# Nanobody design against a head vertex assembly chaperone

The target is a head vertex assembly chaperone from an unclassified Ishigurovirus, possibly one domain of it.

Target sequence: MNAAELVKQIDINQKEREKDLPTLSKTLYDQIVKEMLDMEVTSHMVESRDVDNFLFDVGPEVTIGRWDFIRQYLIPEFKKNGFDAKCVYESIEITVNKQLEVMFKWNTN

Starting nanobody, numbered sequentially along the chain: QVQLVEYGGGSVQAGGYLRLSCVASGSNFSSYTFGWYRQAPGKERELVASIYVNDYTRYADSVKGRFTISRDNAKNTVYLQMNSLKPEDTAVYYCAAFLLLRGRLEYWGQGTQVTVSS

Backbone model:
Amino acid sequence: MNAAELVKQIDINQKEREKDLPTLSKTLYDQIVKEMLDMEVTSHMVESRDVDNFLFDVGPEVTIGRWDFIRQYLIPEFKKNGFDAKCVYESIEITVNKQLEVMFKWNTN
Amino acid sequence: QVQLVEYGGGSVQAGGYLRLSCVASGSNFSSYTFGWYRQAPGKERELVASIYVNDYTRYADSVKGRFTISRDNAKNTVYLQMNSLKPEDTAVYYCAAFLLLRGRLEYWGQGTQVTVSS
């Protein structure tokens, strides 16, 4: 294997790892929302170390840092699904969007 | 507050197959991530396979293509289908259930012995 082939293979391998990040974001999103449903809450603080634990459990080949994963993948996943999500100290605050929450309360008996 | 019991361990010749079952009692089965772990004598416990709430699955490299994790939420049961067994698969196999958040609560079964002879 020559140097050009090595560089090309490294790039292919990195793109393969990044290909899975949207799926991992969805997996963690689904877990968080399921736990919120079981607790019957519309607001929850997720510790950034719980995100690290999830990424470590998926495998040591996952090289993205927890804050890069949170900002690039996880927060957008929540926002597109009707949540407000923001970093607060060492955590992520996730809340059902206030506009949606008001509409829900207005429409229920 | 989930309790786990493993079934299906035993002795088999290399190239054979076994199916392990993990029956969970308690509430919220569908909310847990489940994993199968194994520990051979003199070795550390290692993850074999895991299944998440959205049915995403993971496998250790040593078992990919041979083992399959699955679950049946109606029966509160997690399965490990083990095909093409090798002597190095000999271990005590443990089922585990955990929540990923709030300090990662973990529950473990007592384990079941799998022995693969040459």

All structures and changes in binding described here are predictions, not measurements.

## 1. Tyr52Phe/Leu99Asn

Tyr52Phe/Leu99Asn is disfavored by the calculation. In CDR2, Phe52 keeps the tyrosine's packing against target Thr27 and Phe54 and adds target Val58. In CDR3, Leu99 rests on target Glu35, which the more polar Asn99 only grazes. That lost packing is the likelier cost, although the mutations are not separated. The starting design remains the parent sequence.

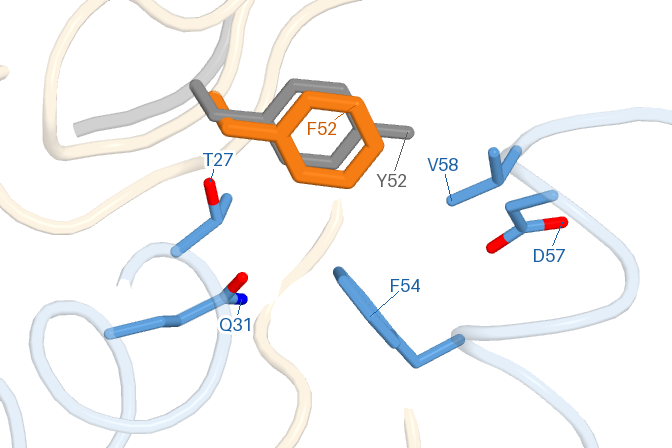
Tyr52Phe near target Thr27, Phe54 and Val58, with the old side chain gray, the new one orange and target residues blue. Only one of the repeated predictions is pictured each time, with dashes for its possible hydrogen bonds; the text follows the consensus of the predictions, so the two can differ.

## 2. Phe98Trp/Leu99Lys

The calculation favors Phe98Trp/Leu99Lys, which becomes the parent sequence. Both positions lie in CDR3. Lys99 still packs against target Glu35 and adds a salt bridge to target Asp38, as suits a long chain with a positive tip on an acidic helix. Trp98 just reaches target Asp57, where phenylalanine had no steady contact. The salt bridge is an appealing explanation, but the gain belongs to the pair.

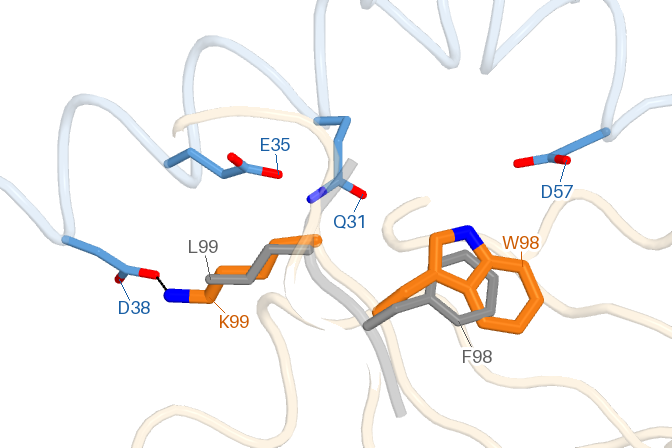
Phe98Trp and Leu99Lys with target Gln31, Glu35, Asp38 and Asp57.

## 3. Arg58Glu/Leu100Phe

Arg58Glu/Leu100Phe is strongly disfavored, and the parent sequence stays. The calculation cannot place this candidate reliably, so only the old contacts offer clues. Arg58 in CDR2 forms salt bridges with target Asp20 and Glu61, and a glutamate would probably be repelled there. Leu100 in CDR3 sits against target Leu28, Asp50 and Phe54; whether phenylalanine fits is unresolved.

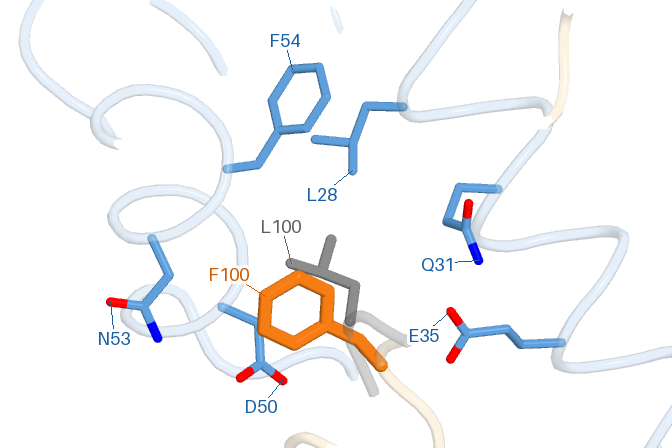
Leu100Phe laid onto the parent's pose, near target Leu28, Asp50 and Phe54.

## 4. Thr33Val

With Thr33Val, the calculation is essentially unchanged. Thr33 in CDR1 hydrogen-bonds to target Gln31, whereas the similarly shaped valine packs against it. The backbone of binder Val53 also gains a hydrogen bond to that glutamine, which may offset the missing hydroxyl. The mutation is not kept at this step.

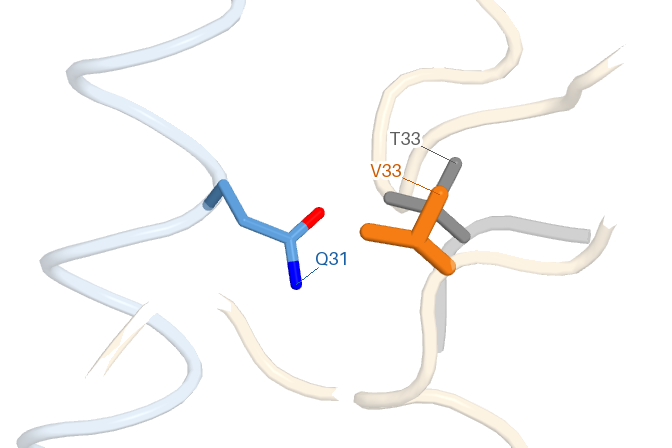
Thr33Val beside target Gln31.

## 5. Asn54Arg/Lys99His

The calculation strongly disfavors Asn54Arg/Lys99His. Asn54 in CDR2 hydrogen-bonds to target Thr27 and packs against it and target Asp30. Arg54 forms a salt bridge with Asp30 but lets go of Thr27. His99, shorter than lysine and mostly uncharged, stays on target Glu35 without bridging to Asp38, and binder Arg58 loses its bridge to target Glu61. The new charge pair apparently cannot repay these losses, and neither mutation is retained.

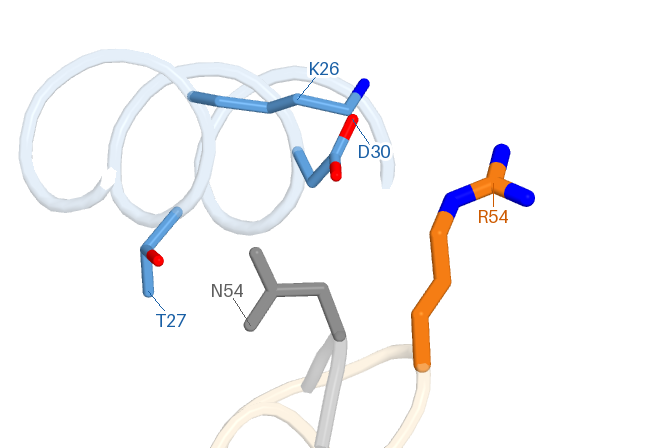
Asn54Arg with target Lys26, Thr27 and Asp30.

## 6. Asn54Asp/Leu101Thr

Asn54Asp/Leu101Thr is also heavily disfavored and is dropped. No dependable binding geometry emerges. In the parent sequence, Leu101 of CDR3 lies among target Ile32, Glu35, His44 and Val46, a partly hydrophobic patch that threonine would fill less well. Asp54 would put a negative charge next to target Asp30. Either change could account for the result.

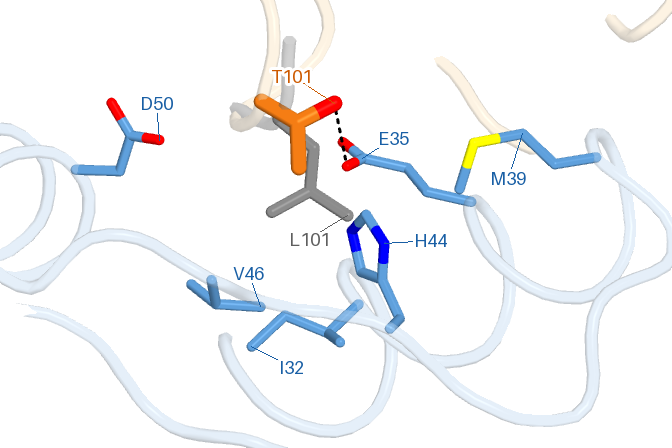
Leu101Thr with target Ile32, Glu35, His44 and Val46.

## 7. Thr33Val/Arg102Gly

Thr33Val/Arg102Gly is favored by the calculation, and both mutations enter the parent sequence. Val33 again packs against target Gln31. In CDR3, Arg102 gives up its packing on target Met39, and Gly102 makes a backbone hydrogen bond to target Asp50. Because Thr33Val alone was neutral in the same parent, the gain probably comes from Arg102Gly, by itself or together with the valine. Removing the long side chain may let the loop settle closer to the target.

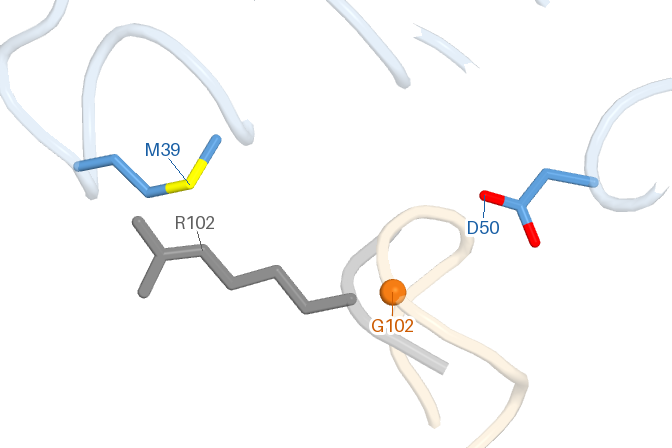
Arg102Gly with target Met39 and Asp50.

## 8. Val53Pro/Leu101Thr

For Val53Pro/Leu101Thr, the result is strongly disfavored, leaving the parent sequence in place. Val53 in CDR2 packs against target Asp30, Gln31 and Lys34. Proline loses Asp30 and the backbone hydrogen bond to Gln31, consistent with its lack of an amide hydrogen. Thr101 adds a hydrogen bond to target Glu35 but no longer reaches target Ile32. Both loops lose close packing, so the cost may be shared.

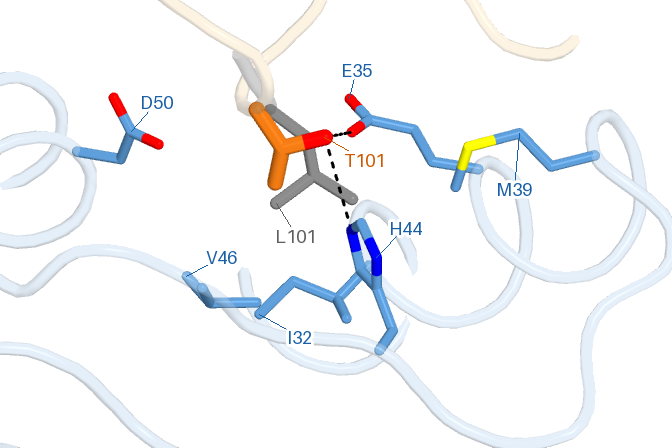
Leu101Thr amid target Ile32, Glu35, His44 and Val46.

## 9. Arg58Tyr/Leu101Gly

Arg58Tyr/Leu101Gly is disfavored by a wide margin and is set aside. Tyr58 packs against target Val58 as the arginine does. Gly101 keeps the backbone hydrogen bond to target Glu35 but loses all of the leucine's packing. Binder Leu100 also leaves target Phe54, and binder Gly102 and Gly103 lose their bonds to target Asp50. This suggests that Leu101 anchors the whole loop, though Arg58Tyr may contribute to the loss.

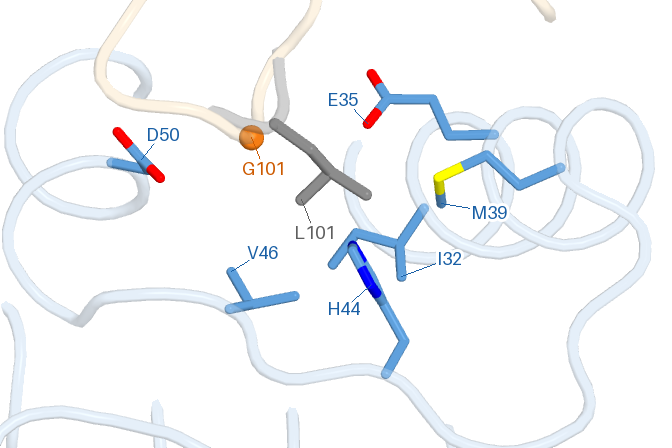
Leu101Gly with target Ile32, Glu35, His44, Val46 and Asp50.

## 10. Leu100Tyr

The calculation favors Leu100Tyr, and it joins the parent sequence. Leu100 packs against target Leu28, Gln31 and Phe54. Tyrosine keeps Phe54 and the backbone hydrogen bond to target Glu35, but trades the other packing for target Asn53 and Asp57, hydrogen-bonding to the latter. Binder Arg104 also comes to rest on target Asn53. As the only mutation, the tyrosine earns the credit, probably because its ring suits the nonpolar surface while its hydroxyl suits the acidic edge.

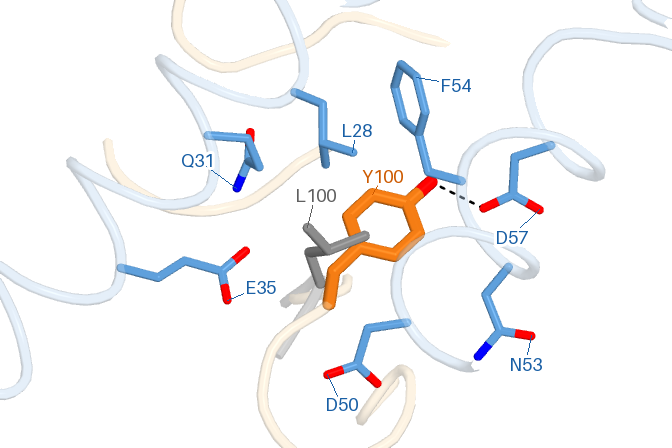
Leu100Tyr with target Leu28, Gln31, Asn53, Phe54 and Asp57.

## 11. Gly102Asp

Gly102Asp is neither favored nor disfavored, so glycine stays. In this parent sequence, Gly102 makes only a glancing contact with target Asp50. Asp102 hydrogen-bonds to target His44 and, through its backbone, to Asp50, but also brings its negative charge close to that aspartate. The attraction and repulsion plausibly cancel, and the position seems to tolerate a short side chain.

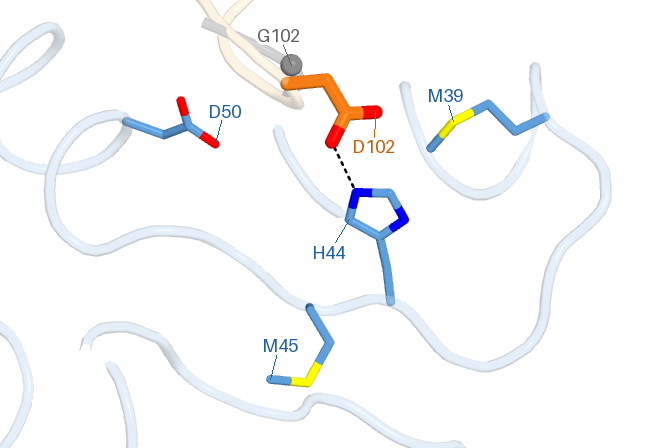
Gly102Asp with target Met39, His44 and Asp50.

## 12. Ser31Arg/Tyr100Arg

Ser31Arg/Tyr100Arg is sharply disfavored and goes no further. Its position on the target is too uncertain to yield new contacts. Ser31 in CDR1 normally packs against target Lys34 and hydrogen-bonds to target Asp38 and, through its backbone, Gln31. Arginine may be too large for that spot, while Arg100 removes the ring that lies on target Phe54. Extra positive charge is evidently no guarantee on this acidic surface.

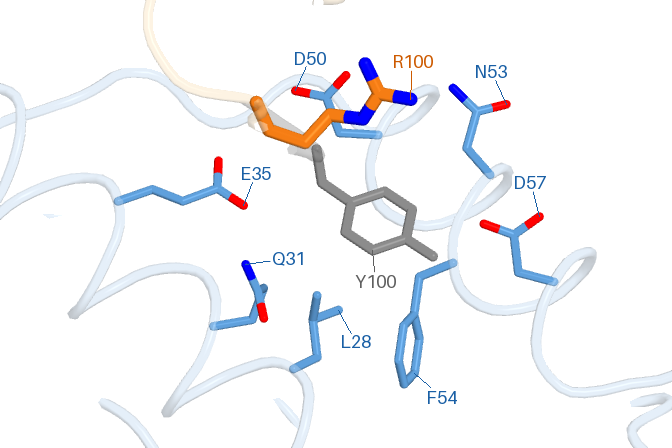
Tyr100Arg laid onto the parent's pose, near target Asn53, Phe54 and Asp57.

## 13. Lys99Arg/Tyr100Leu

The calculation disfavors Lys99Arg/Tyr100Leu, and the parent sequence stands. Arg99 reproduces the lysine's packing on target Glu35 and its salt bridge to Asp38. Leu100 returns to target Leu28, Gln31 and Phe54, giving up Asn53 and the hydrogen bond to Asp57. Since this reverses the gain of candidate 10, losing the tyrosine is the probable cause; the arginine's own effect is unknown.

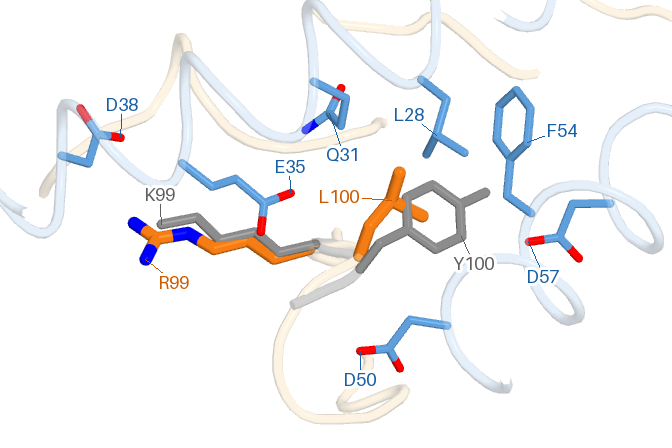
Lys99Arg and Tyr100Leu with target Glu35, Asp38, Phe54 and Asp57.

## 14. Ser31Met

Ser31Met is strongly disfavored by the calculation and is not adopted. Methionine packs against target Lys34 and Asp38, but the serine's hydrogen bonds to Gln31 and Asp38 disappear. The nanobody shifts, bringing its framework Leu47 against target Asp57 and Val58, while binder Asn28 and Val33 lose contact. This single mutation suggests that position 31 needs a small polar residue to keep CDR1 seated.

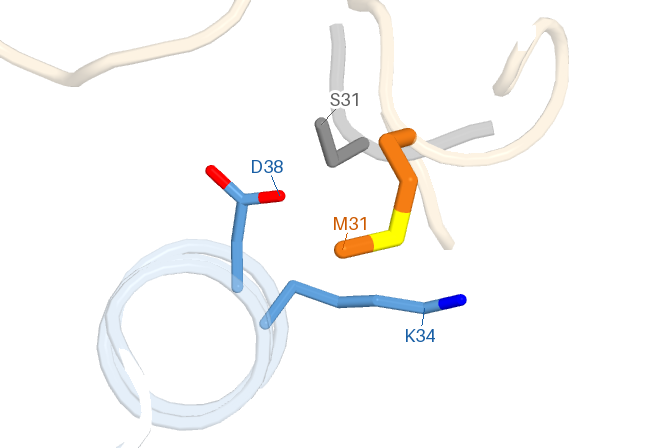
Ser31Met with target Lys34 and Asp38.

## 15. Ser31Glu/Val53Tyr

The calculation heavily disfavors Ser31Glu/Val53Tyr, so the parent sequence is unchanged. Glu31 only brushes target Lys34 and loses the serine's hydrogen bonds, possibly repelled by target Asp38. Tyr53 packs against target Asp30 and Lys34 and hydrogen-bonds to the backbone of target Gln31. The nanobody again shifts, and binder Asn54 loses its packing on target Thr27. The resemblance to Ser31Met points toward position 31, though the bulky tyrosine may share responsibility.

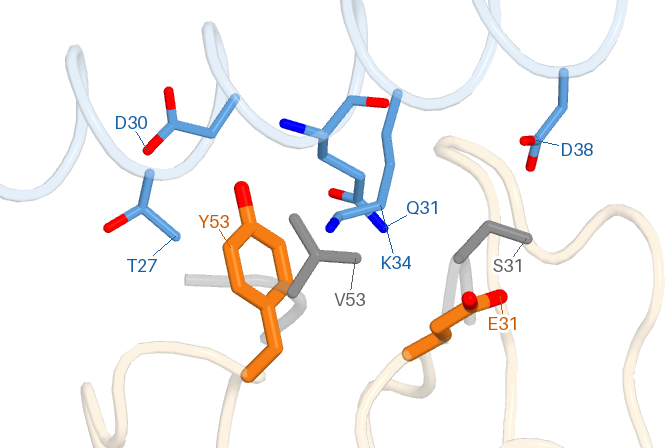
Ser31Glu and Val53Tyr with target Asp30, Gln31, Lys34 and Asp38.

## 16. Ser30Tyr

Ser30Tyr leaves the calculation about where it was and is not carried forward. Serine and tyrosine at this CDR1 position both make only marginal contact with target Lys34. Unlike its neighbor Ser31, the residue appears to sit at the rim of the interface, where added bulk matters little.

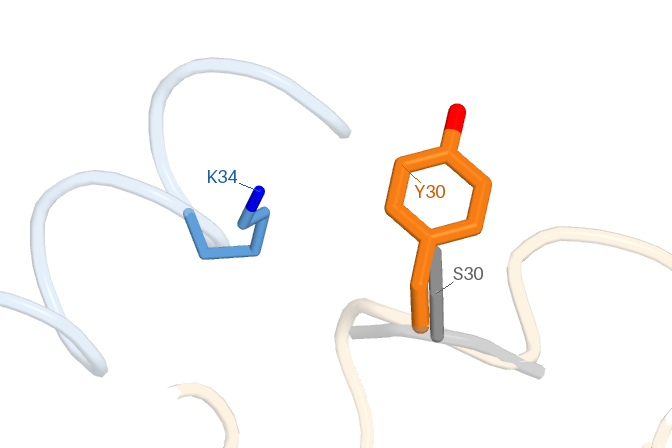
Ser30Tyr beside target Lys34.

## The resulting design

The best design is candidate 10, which carries Thr33Val/Phe98Trp/Leu99Lys/Leu100Tyr/Arg102Gly. The calculation strongly favors it over the starting nanobody and models its interface with confidence.

Final sequence: QVQLVEYGGGSVQAGGYLRLSCVASGSNFSSYVFGWYRQAPGKERELVASIYVNDYTRYADSVKGRFTISRDNAKNTVYLQMNSLKPEDTAVYYCAAWKYLGGRLEYWGQGTQVTVSS

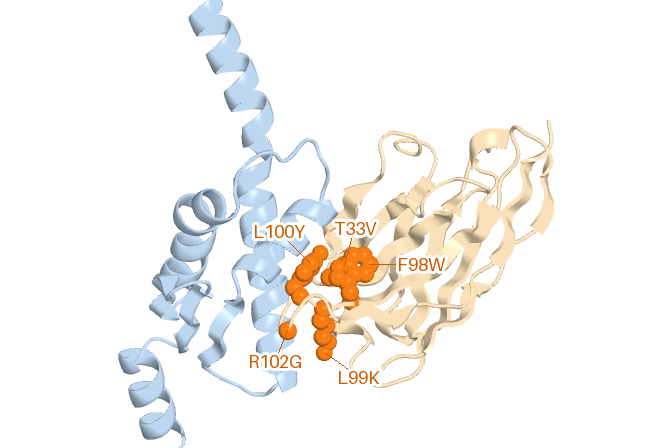
The final complex, with the target pale blue, the nanobody pale orange and the side chains that differ from the start as orange spheres.

## What the predictions favor

The target offers a largely helical, acidic surface with nonpolar patches. In CDR3, the predictions favor Tyr100, whose ring lies on target Phe54 and which hydrogen-bonds to target Asp57. Binder Trp98 and Arg104 also engage that aspartate in the final model. A long positive side chain at binder position 99 reaches target Asp38, and hydrophobic Leu101 covers target Ile32, His44 and Val46. Position 102 does better with glycine or aspartate than it appears to with arginine.

In CDR1, the predictions favor small, polar Ser31 against target Gln31, Lys34 and Asp38, while positions 30 and 33 tolerate the changes tried. In CDR2, the favored design keeps compact Val53 and neutral Asn54 by target Asp30, aromatic Tyr52 and Tyr56 around target Thr27, and Arg58 paired with target Glu61.

The changes to avoid are enlarging binder Ser31, shrinking Leu101, replacing Tyr100, putting proline at 53, and placing a charge at 54 or an acid at 58. Only Ser31Met and the leucine-to-tyrosine comparison at 100 support these warnings in isolation; the rest are inferred from paired mutations.